# Changing a nanobody against a pyridoxamine 5'-phosphate oxidase domain protein

The target is the pyridoxamine 5'-phosphate oxidase N-terminal domain-containing protein from Chloroflexota.

Target sequence: MFDEQMRSVLSQAVIVRFTTIRPDGYPHTVPVWFMLDGEELALFSVRDNRKVKNALANPKGCIAIGGDPVGSPCYLIDGDLVVADDRDQEMATRITRHYEEPDKAEEYLQSWQNEDFVVLRLKPRRVVKIS

Starting nanobody, numbered sequentially along its chain: QVQLVESGGGLVQPGGSLRLSCAASGFTFSDYNMGWFRQDPGKEREFVAALLIEDGSTAYADSVKGRFTISRDNAKNTLYLQMNNPKPEDTAVYYCARWFSPINKVSPKLVQYWGQGTQVTVSS

A model of the two together, with the target as the first chain:
Amino acid sequence: MFDEQMRSVLSQAVIVRFTTIRPDGYPHTVPVWFMLDGEELALFSVRDNRKVKNALANPKGCIAIGGDPVGSPCYLIDGDLVVADDRDQEMATRITRHYEEPDKAEEYLQSWQNEDFVVLRLKPRRVVKIS
Amino acid sequence: QVQLVESGGGLVQPGGSLRLSCAASGFTFSDYNMGWFRQDPGKEREFVAALLIEDGSTAYADSVKGRFTISRDNAKNTLYLQMNNPKPEDTAVYYCARWFSPINKVSPKLVQYWGQGTQVTVSS
């Protein structure tokens, strides 16, 4: 699904926009950390969270990455969401270390070591390049 | 680079009001949690108020609920703290803070960027 140039963009530790569908049918769009994991895009959250509840009720989701500054490529990636336990906080650990310097990452991981995390995986269906 | 510059501090009488401002630059203002913390000499910084980006919610320390209001003006890239009915125990250096966290928790340990601080003194 992703070519080499797109994988390079998806490997950056940037904050992206993640969209899920609310019970009333309106989109819920939030900034998130994510990681390219094989052919999927992964993110983590506490279980008791709007984006998790939305994903469990309706598996359609979208990630928008790029488009800043003006003229930069922007990718819209929609697909199907799967929610699973983040066993031993493995995905939270990988993503946090991807986004933060080592000392800060360990401080965050220690501060939330007792949190009940889930992983949301977006299985891509369509990629649209804008600009 | 990320810059957070507080202003609006000073002397205020109990029962009065004061508004703190934090001018922000060097980042996309709407991508991050932002908030106010305060510090007495010799103590750790303590949470006052936050705007949490994931759901747009606000959070307040119990000691300031109903008296202080956090807000922002995205067009001016400015965060505000409206301090109504301040008490002498609100005397502190107030810091603007920016962080991102994948969870809706607030802690000084999670703050990635701090402003320089502005002194608020509530006369007794």
């Amino acid at each position: 699904m992703f070519d080499e140039q797109m994988r390079s963009v998806l490997s950056q530790a940037v904050i992206v926009r993640f969209t899920t569908i609310r019970p009333d049918g309106y989109p819920h769009t939030v900034p998130v950390w994510f990681m390219l994991d094989g052919e999927e895009l992964a993110l983590f959250s506490v279980r008791d969270n709007r984006k998790v509840k939305n994903a469990l009720a309706n598996p359609k989701g979208c990630i928008a990455i790029g488009g800043d500054p003006v003229g930069s490529p922007c990718y819209l990636i929609d697909g199907d969401l799967v929610v699973a336990d983040d066993r031993d906080q493995e995905m939270a650990t990988r993503i946090t270390r991807h986004y933060e310097e080592p000392d800060k990452a360990e401080e965050y991981l220690q501060s939330w070591q007792n949190e009940d995390f889930v992983v949301l995986r977006l299985k891509p269906r369509r990629v649209v390049k804008i600009s | 680079q990320v810059q957070l510059v507080e202003s609006g501090g000073g002397l205020v009488q109990p029962g009065g009001s004061l508004r703190l401002s934090c001018a922000a630059s060097g980042f996309t203002f709407s991508d991050y949690n932002m908030g106010w913390f305060r510090q007495d000499p010799g103590k750790e910084r303590e949470f006052v108020a936050a705007l949490l980006i994931e759901d747009g919610s606000t959070a307040y320390a119990d000691s300031v609920k109903g008296r202080f209001t956090i807000s922002r003006d995205n067009a001016k890239n400015t965060l505000y703290l409206q301090m109504n009915n301040p008490k002498p125990e609100d005397t502190a250096v107030y810091y603007c803070a920016r962080w991102f966290s994948p969870i809706n928790k607030v802690s000084p340990k999670l703050v990635q960027y701090w402003g320089q601080g502005t002194q608020v003194t509530v006369s007794s």

Nothing here was measured; all structures and binding effects are computational predictions.

## K105→Y/L110→I

Problem: Which is predicted to bind more tightly, the K105→Y/L110→I variant or the baseline (the best design so far, here the starting one)?

Solution: The baseline. In its CDR3, K105 forms a salt bridge with target E115, while L110 rests against target Y108 and W112. Tyrosine removes the charge and isoleucine branches closer to the backbone. Either could matter, but the variant has no reliable pose to inspect.

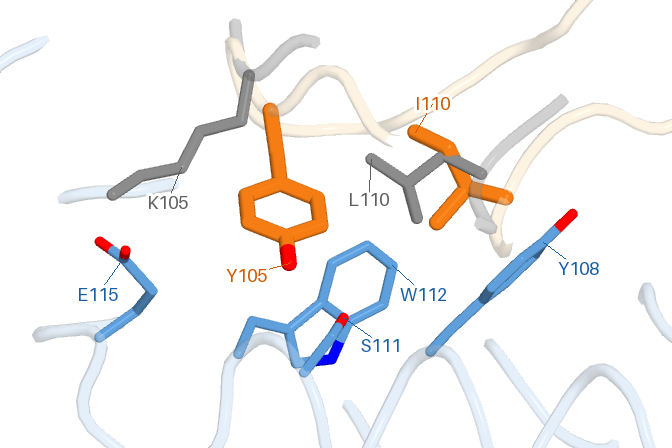
K105→Y and L110→I near target Y108, W112 and E115, with old side chains gray, new ones orange and target residues blue. The close-ups each come from a single predicted structure, whose polar contacts are dashed; a bond that most other predictions lack is treated as absent in the text.

## F100→H/P102→L

Problem: Is F100→H/P102→L tolerated without loss of predicted affinity?

Solution: Yes, affinity is about unchanged, and the baseline stays. In CDR3, F100 covers target I15, P31, V32 and W33; histidine keeps only W33 but hydrogen-bonds to it. P102 touches target W33, F44 and W112, whereas leucine meets F44 and F117. The pose shifts, and gains seem to offset losses.

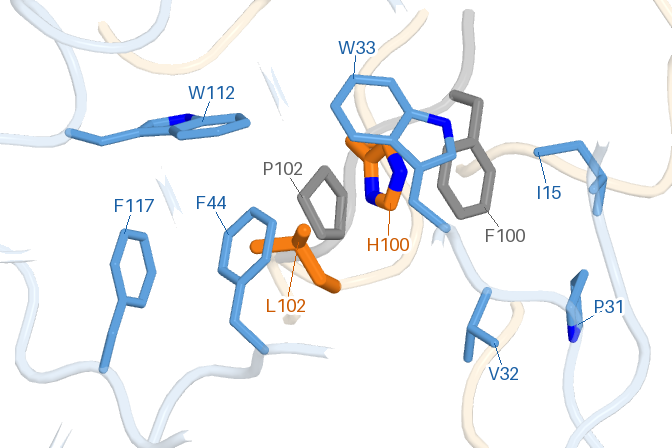
F100→H and P102→L near target P31, W33, F44 and F117.

## F100→W/L110→W

Problem: Does F100→W/L110→W make the modelled association less stable?

Solution: Yes, it becomes less stable, so the baseline stays. Both original residues already lie against the target, F100 around W33 and L110 against Y108 and W112. Two tryptophans may be too bulky, though no trustworthy pose emerges to show this.

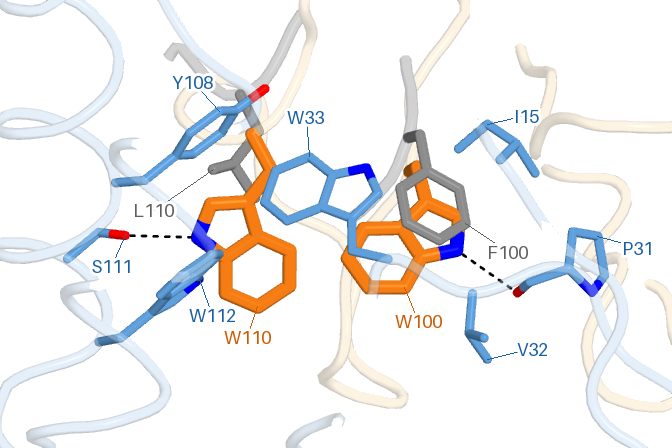
F100→W and L110→W near target W33, Y108 and W112.

## F100→Y/S107→N

Problem: Will F100→Y/S107→N let the binder engage the target more strongly?

Solution: Yes, more strongly in the prediction, and this becomes the baseline. The pose shifts: Y100 leaves target I15, P31 and V32, packs against W33, F44 and W112, and hydrogen-bonds to the W33 backbone. In CDR1, binder D31 picks up target I15 and P31, and binder Y32 hydrogen-bonds to target W33. CDR3 position 107 makes no lasting contact before or after. The contacts point toward the tyrosine, but its effect is not isolated.

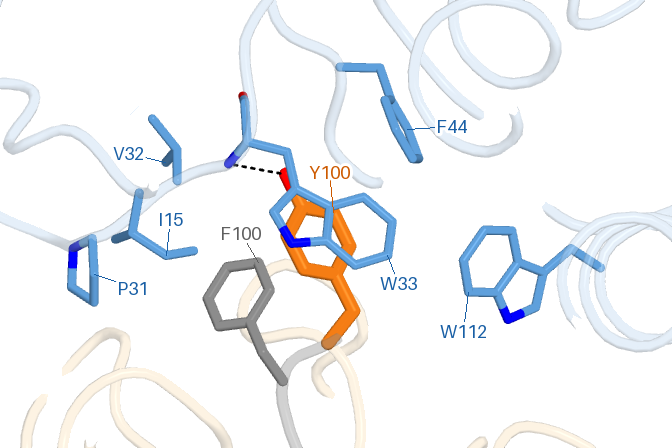
F100→Y near target P31, W33, F44 and W112.

## E54→D/Y100→F

Problem: Does E54→D/Y100→F improve predicted binding, or is it a liability?

Solution: It's a liability, and the baseline stays. E54 in CDR2 reaches target H28, N49, R50 and K51, forming a salt bridge with K51. The shorter aspartate hydrogen-bonds to H28 and N49 but loses that bridge, suggesting that reach matters as well as charge. F100 keeps tyrosine's packing but loses the hydrogen bond to target W33.

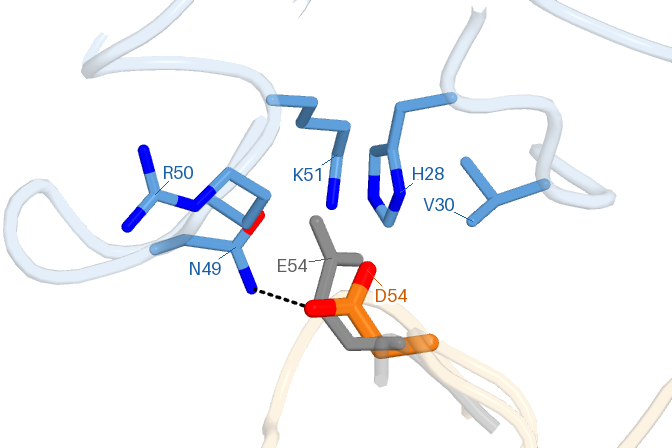
E54→D near target H28, N49, R50 and K51.

## Y100→P/P102→F

Problem: Compare Y100→P/P102→F with the baseline: which is expected to bind more tightly?

Solution: The variant, which becomes the baseline. P100 gives up tyrosine's hydrogen bond and its contact with target F44, lying instead against W33, Y108 and W112. Where P102 touched target S45 and K51, F102 meets W33, F44 and S45 and forms a backbone-to-backbone hydrogen bond with V46. The binder's ring has in effect moved along the loop, and replacing proline at 102 frees a backbone NH. Both plausibly help.

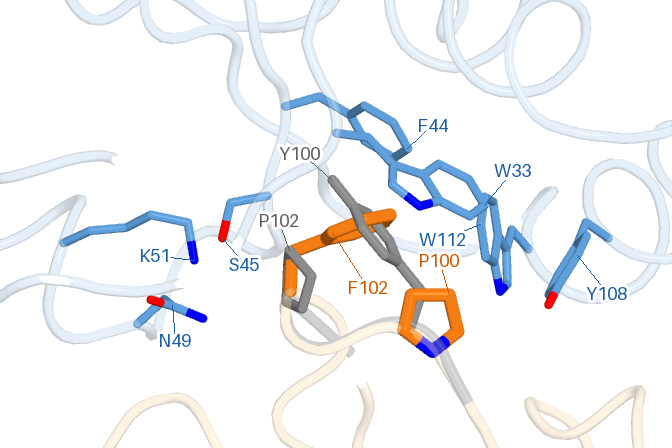
Y100→P and P102→F near target W33, F44, S45 and W112.

## Y32→M/D55→N

Problem: Is Y32→M/D55→N tolerated without loss of affinity?

Solution: No, predicted affinity falls, and the baseline stays. Binder Y32 lies against target I15 and W33 and hydrogen-bonds to W33, while methionine only grazes I15. Position 55 in CDR2 scarcely reaches target H28 and R50 with either residue, although neighboring E54 loses contacts with both. The missing tyrosine is the more visible cost.

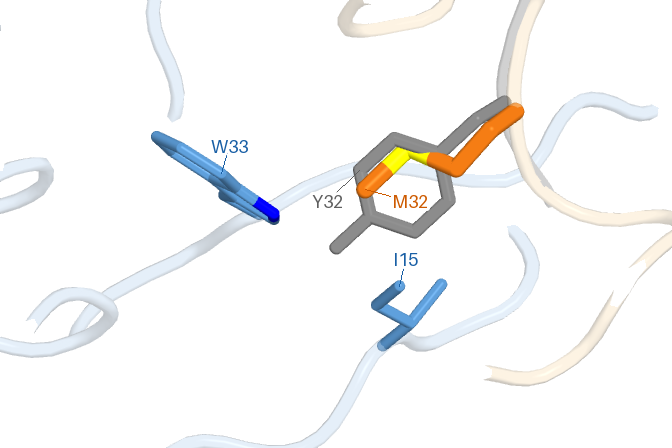
Y32→M near target I15 and W33.

## D31→M/D55→W

Problem: Does D31→M/D55→W make the association less stable?

Solution: Yes, far less stable in the model, so the baseline stays. Methionine keeps D31's packing against target I15 and P31 but cannot replace its salt bridge with R17. W55 gains contact with target R50. Elsewhere, binder R98 loses a salt bridge with target E100, and binder Y32 its hydrogen bond to target W33. The added packing apparently does not repay these polar losses.

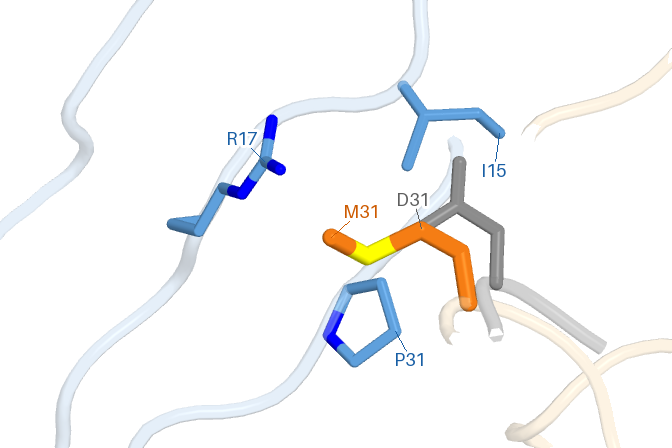
D31→M near target I15, R17 and P31.

## E54→P/P100→Y

Problem: Will E54→P/P100→Y let the binder engage the target more strongly?

Solution: No, far less strongly by prediction, and the baseline stays. No dependable pose is found. Proline cannot supply E54's salt bridge with target K51 and may distort CDR2. Tyrosine served at binder position 100 earlier, but it might now compete with F102 for space around target W33 and F44.

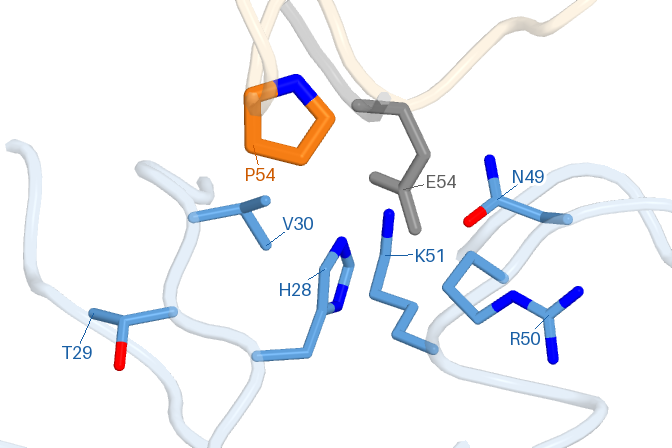
E54→P, overlaid on the baseline's pose, near target H28, R50 and K51.

## S30→A/Q112→E

Problem: Does S30→A/Q112→E improve binding, or is it a liability?

Solution: It's a predicted liability, so the baseline stays. CDR1 position 30 only brushes target P31 either way. Q112 in CDR3 lies against target E107 and Y108 and hydrogen-bonds to S111. Glutamate keeps Y108 and adds W33, but loses the S111 bond and brings a negative charge close to target E100. Repulsion is a likely explanation.

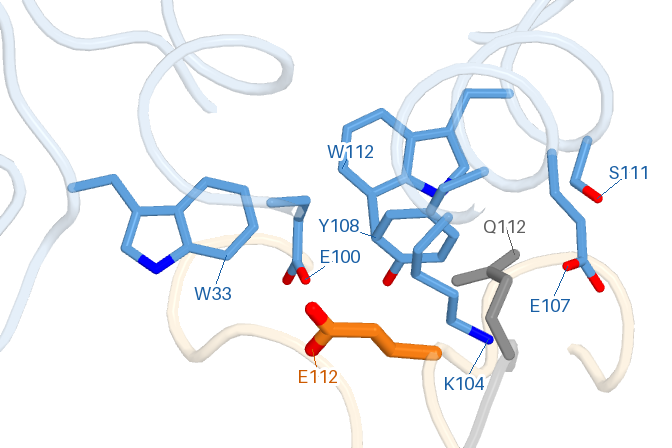
Q112→E near target E100, E107, Y108 and S111.

## S101→A/I103→L

Problem: Which is predicted to bind more tightly, S101→A/I103→L or the baseline?

Solution: The variant, and it becomes the baseline. In CDR3, S101 hydrogen-bonds to the backbone of target P31, whereas alanine packs against that proline. I103 touches target W112 and F117; leucine keeps W112 and trades F117 for F44, S45 and V46. Its branch, farther from the backbone, may fit this largely nonpolar surface better, though the two changes cannot be separated.

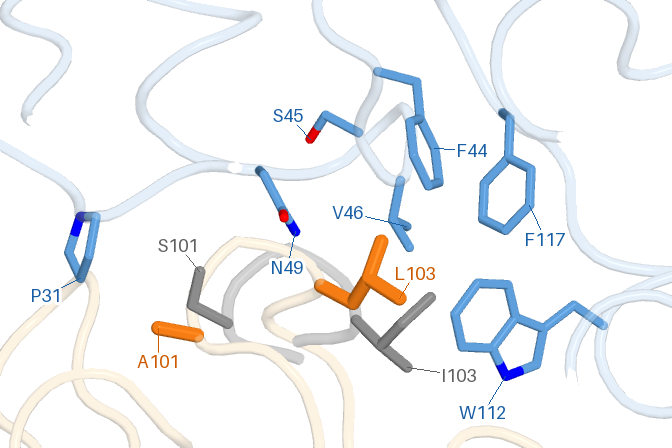
S101→A and I103→L near target P31, F44, V46 and W112.

## F102→E/Q112→I

Problem: Is F102→E/Q112→I tolerated without loss of affinity?

Solution: No, much of the predicted affinity is lost, and the baseline stays. Glutamate still touches target V32, W33 and F44 and even hydrogen-bonds to the backbone there, but a charge among these nonpolar side chains is probably costly. Binder L103 also slips off target F44, S45 and V46. Isoleucine keeps contact with target Y108 but loses the hydrogen bond that Q112 makes to target E100 in this baseline.

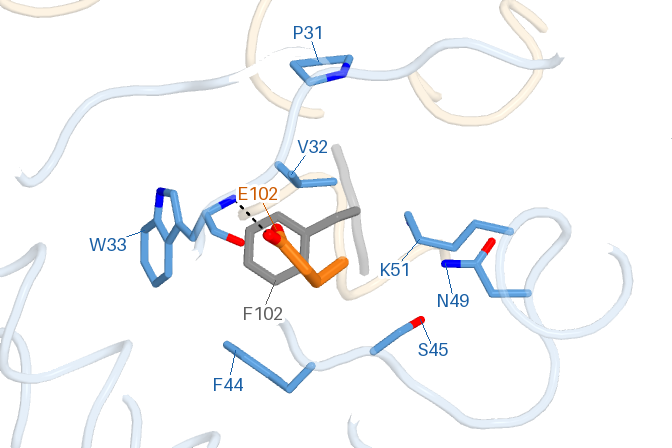
F102→E near target V32, W33 and F44.

## L103→Q/Q112→L

Problem: Does L103→Q/Q112→L make the modelled association less stable?

Solution: Yes, much less stable, so the baseline stays. L103 sits against target F44, S45, V46 and W112, while polar glutamine only skims V46, W112 and E115. L112 touches target E107 and Y108 but cannot hydrogen-bond to E100. Each position seems to have received the chemistry that suits the other.

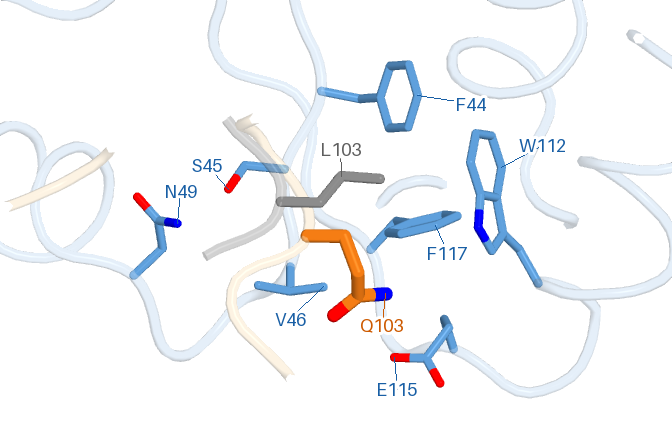
L103→Q near target F44, V46, W112 and E115.

## E54→F/L110→T

Problem: Will E54→F/L110→T let the binder engage the target more strongly?

Solution: No, it is expected to engage far less strongly, and the baseline stays. Phenylalanine cannot make E54's side-chain bonds to target H28 and K51, and threonine offers less nonpolar surface than L110 presents to target W112 and E115. With the variant's pose uncertain, either could be responsible.

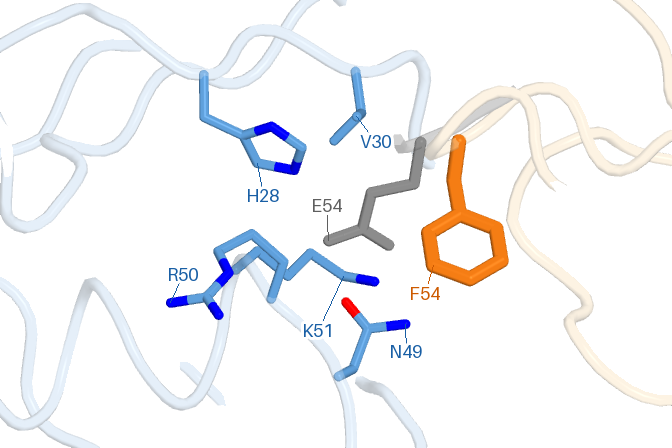
E54→F near target H28, V30 and K51.

## Y32→E/N104→L

Problem: Does Y32→E/N104→L improve predicted binding, or is it a liability?

Solution: It's a severe liability, so the baseline stays, and the variant finds no convincing pose. Binder Y32 rests on target I15, an unpromising partner for a charge. N104 in CDR3 bonds to target N49 through its backbone, which leucine could also do, so the contacts do not explain any cost there.

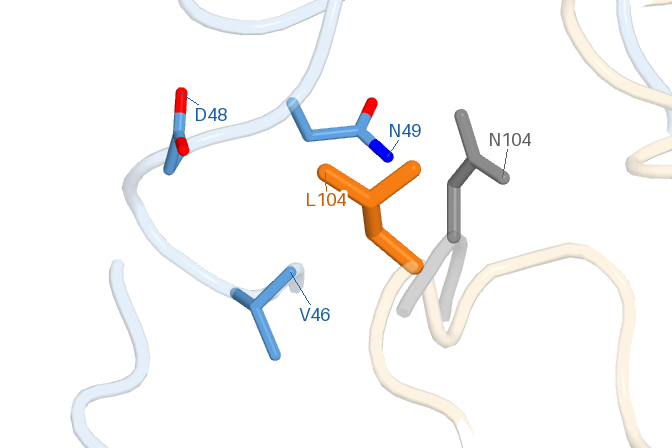
N104→L near target V46, D48 and N49.

## D31→Y/P100→S

Problem: Compare D31→Y/P100→S with the baseline: which is predicted to bind more tightly?

Solution: The baseline does. Tyrosine packs against target R17 and hydrogen-bonds to it, but gives up D31's salt bridge and its contact with I15. Serine hardly reaches target W33, where P100 packs, and binder L103 loses target F44 and S45. Weaker charge pairing and looser packing may both contribute.

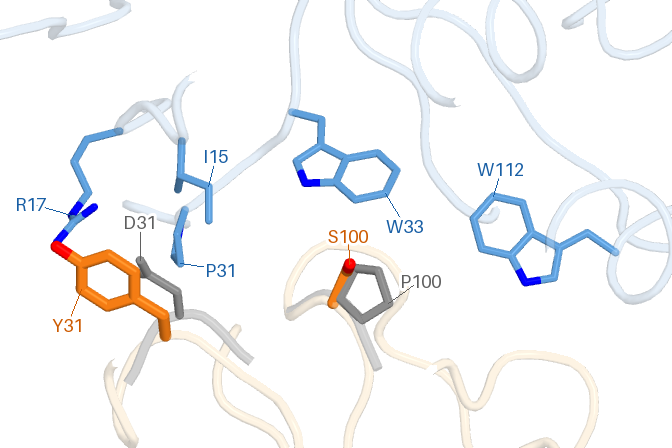
D31→Y and P100→S near target I15, R17 and W33.

## S30→T/K109→R

Problem: Is S30→T/K109→R tolerated without loss of affinity?

Solution: Yes, predicted affinity is about the same, and the baseline stays. Position 30 loses only a marginal contact with target P31. K109 in CDR3 bonds to target S111 and W112 through its backbone, and arginine keeps both bonds along with the positive charge.

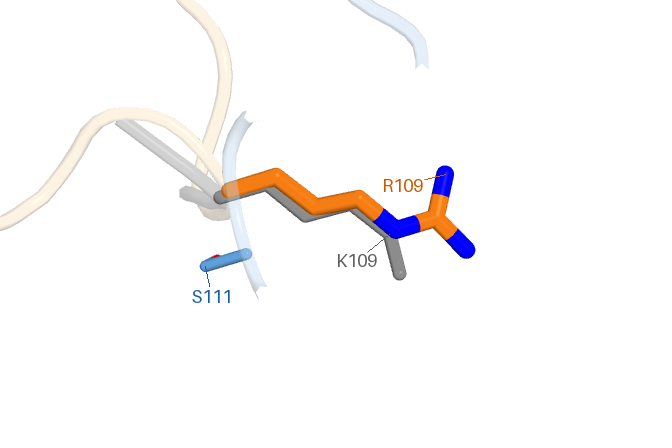
K109→R near target S111.

## What this target wants from a binder

The best design carries F100→P/S101→A/P102→F/I103→L/S107→N and is predicted to bind far better than the start.

Final sequence: QVQLVESGGGLVQPGGSLRLSCAASGFTFSDYNMGWFRQDPGKEREFVAALLIEDGSTAYADSVKGRFTISRDNAKNTLYLQMNNPKPEDTAVYYCARWPAFLNKVNPKLVQYWGQGTQVTVSS

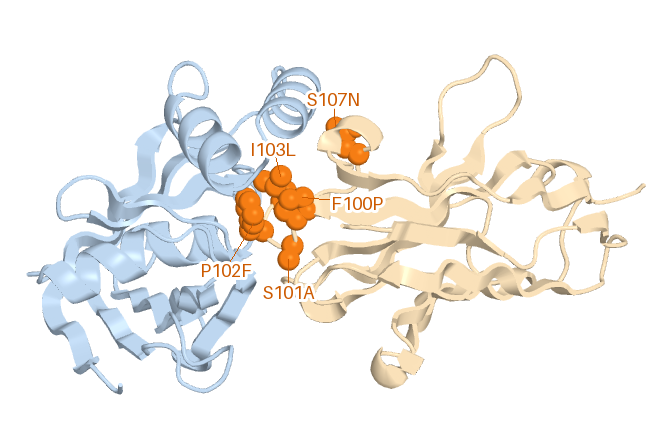
The whole final complex, with the target pale blue, the binder pale orange and side chains that differ from the start as orange spheres.

The predictions favor a nonpolar CDR3 stretch over target P31, V32, W33, F44, V46 and W112: compact P100 and A101, aromatic F102 and aliphatic L103. Binder L110 adds packing on target W112, while binder Y32 and I53 cover target I15 and P31.

Around this core they favor matched polar partners. Binder D31 pairs with target R17, and the long acidic E54 with target K51 and H28. Binder K105 and N107 both meet target E115, and neutral Q112 hydrogen-bonds to target E100. Binder positions 30 and 109 accept conservative changes.

Because changes came in pairs, the cautions for single positions are inferences. The predictions argue against removing the binder's acids at 31 and 54, shortening E54, or replacing Y32 or L110. They also disfavor a charge at 102, a polar side chain at 103, and an acidic or purely nonpolar one at binder position 112.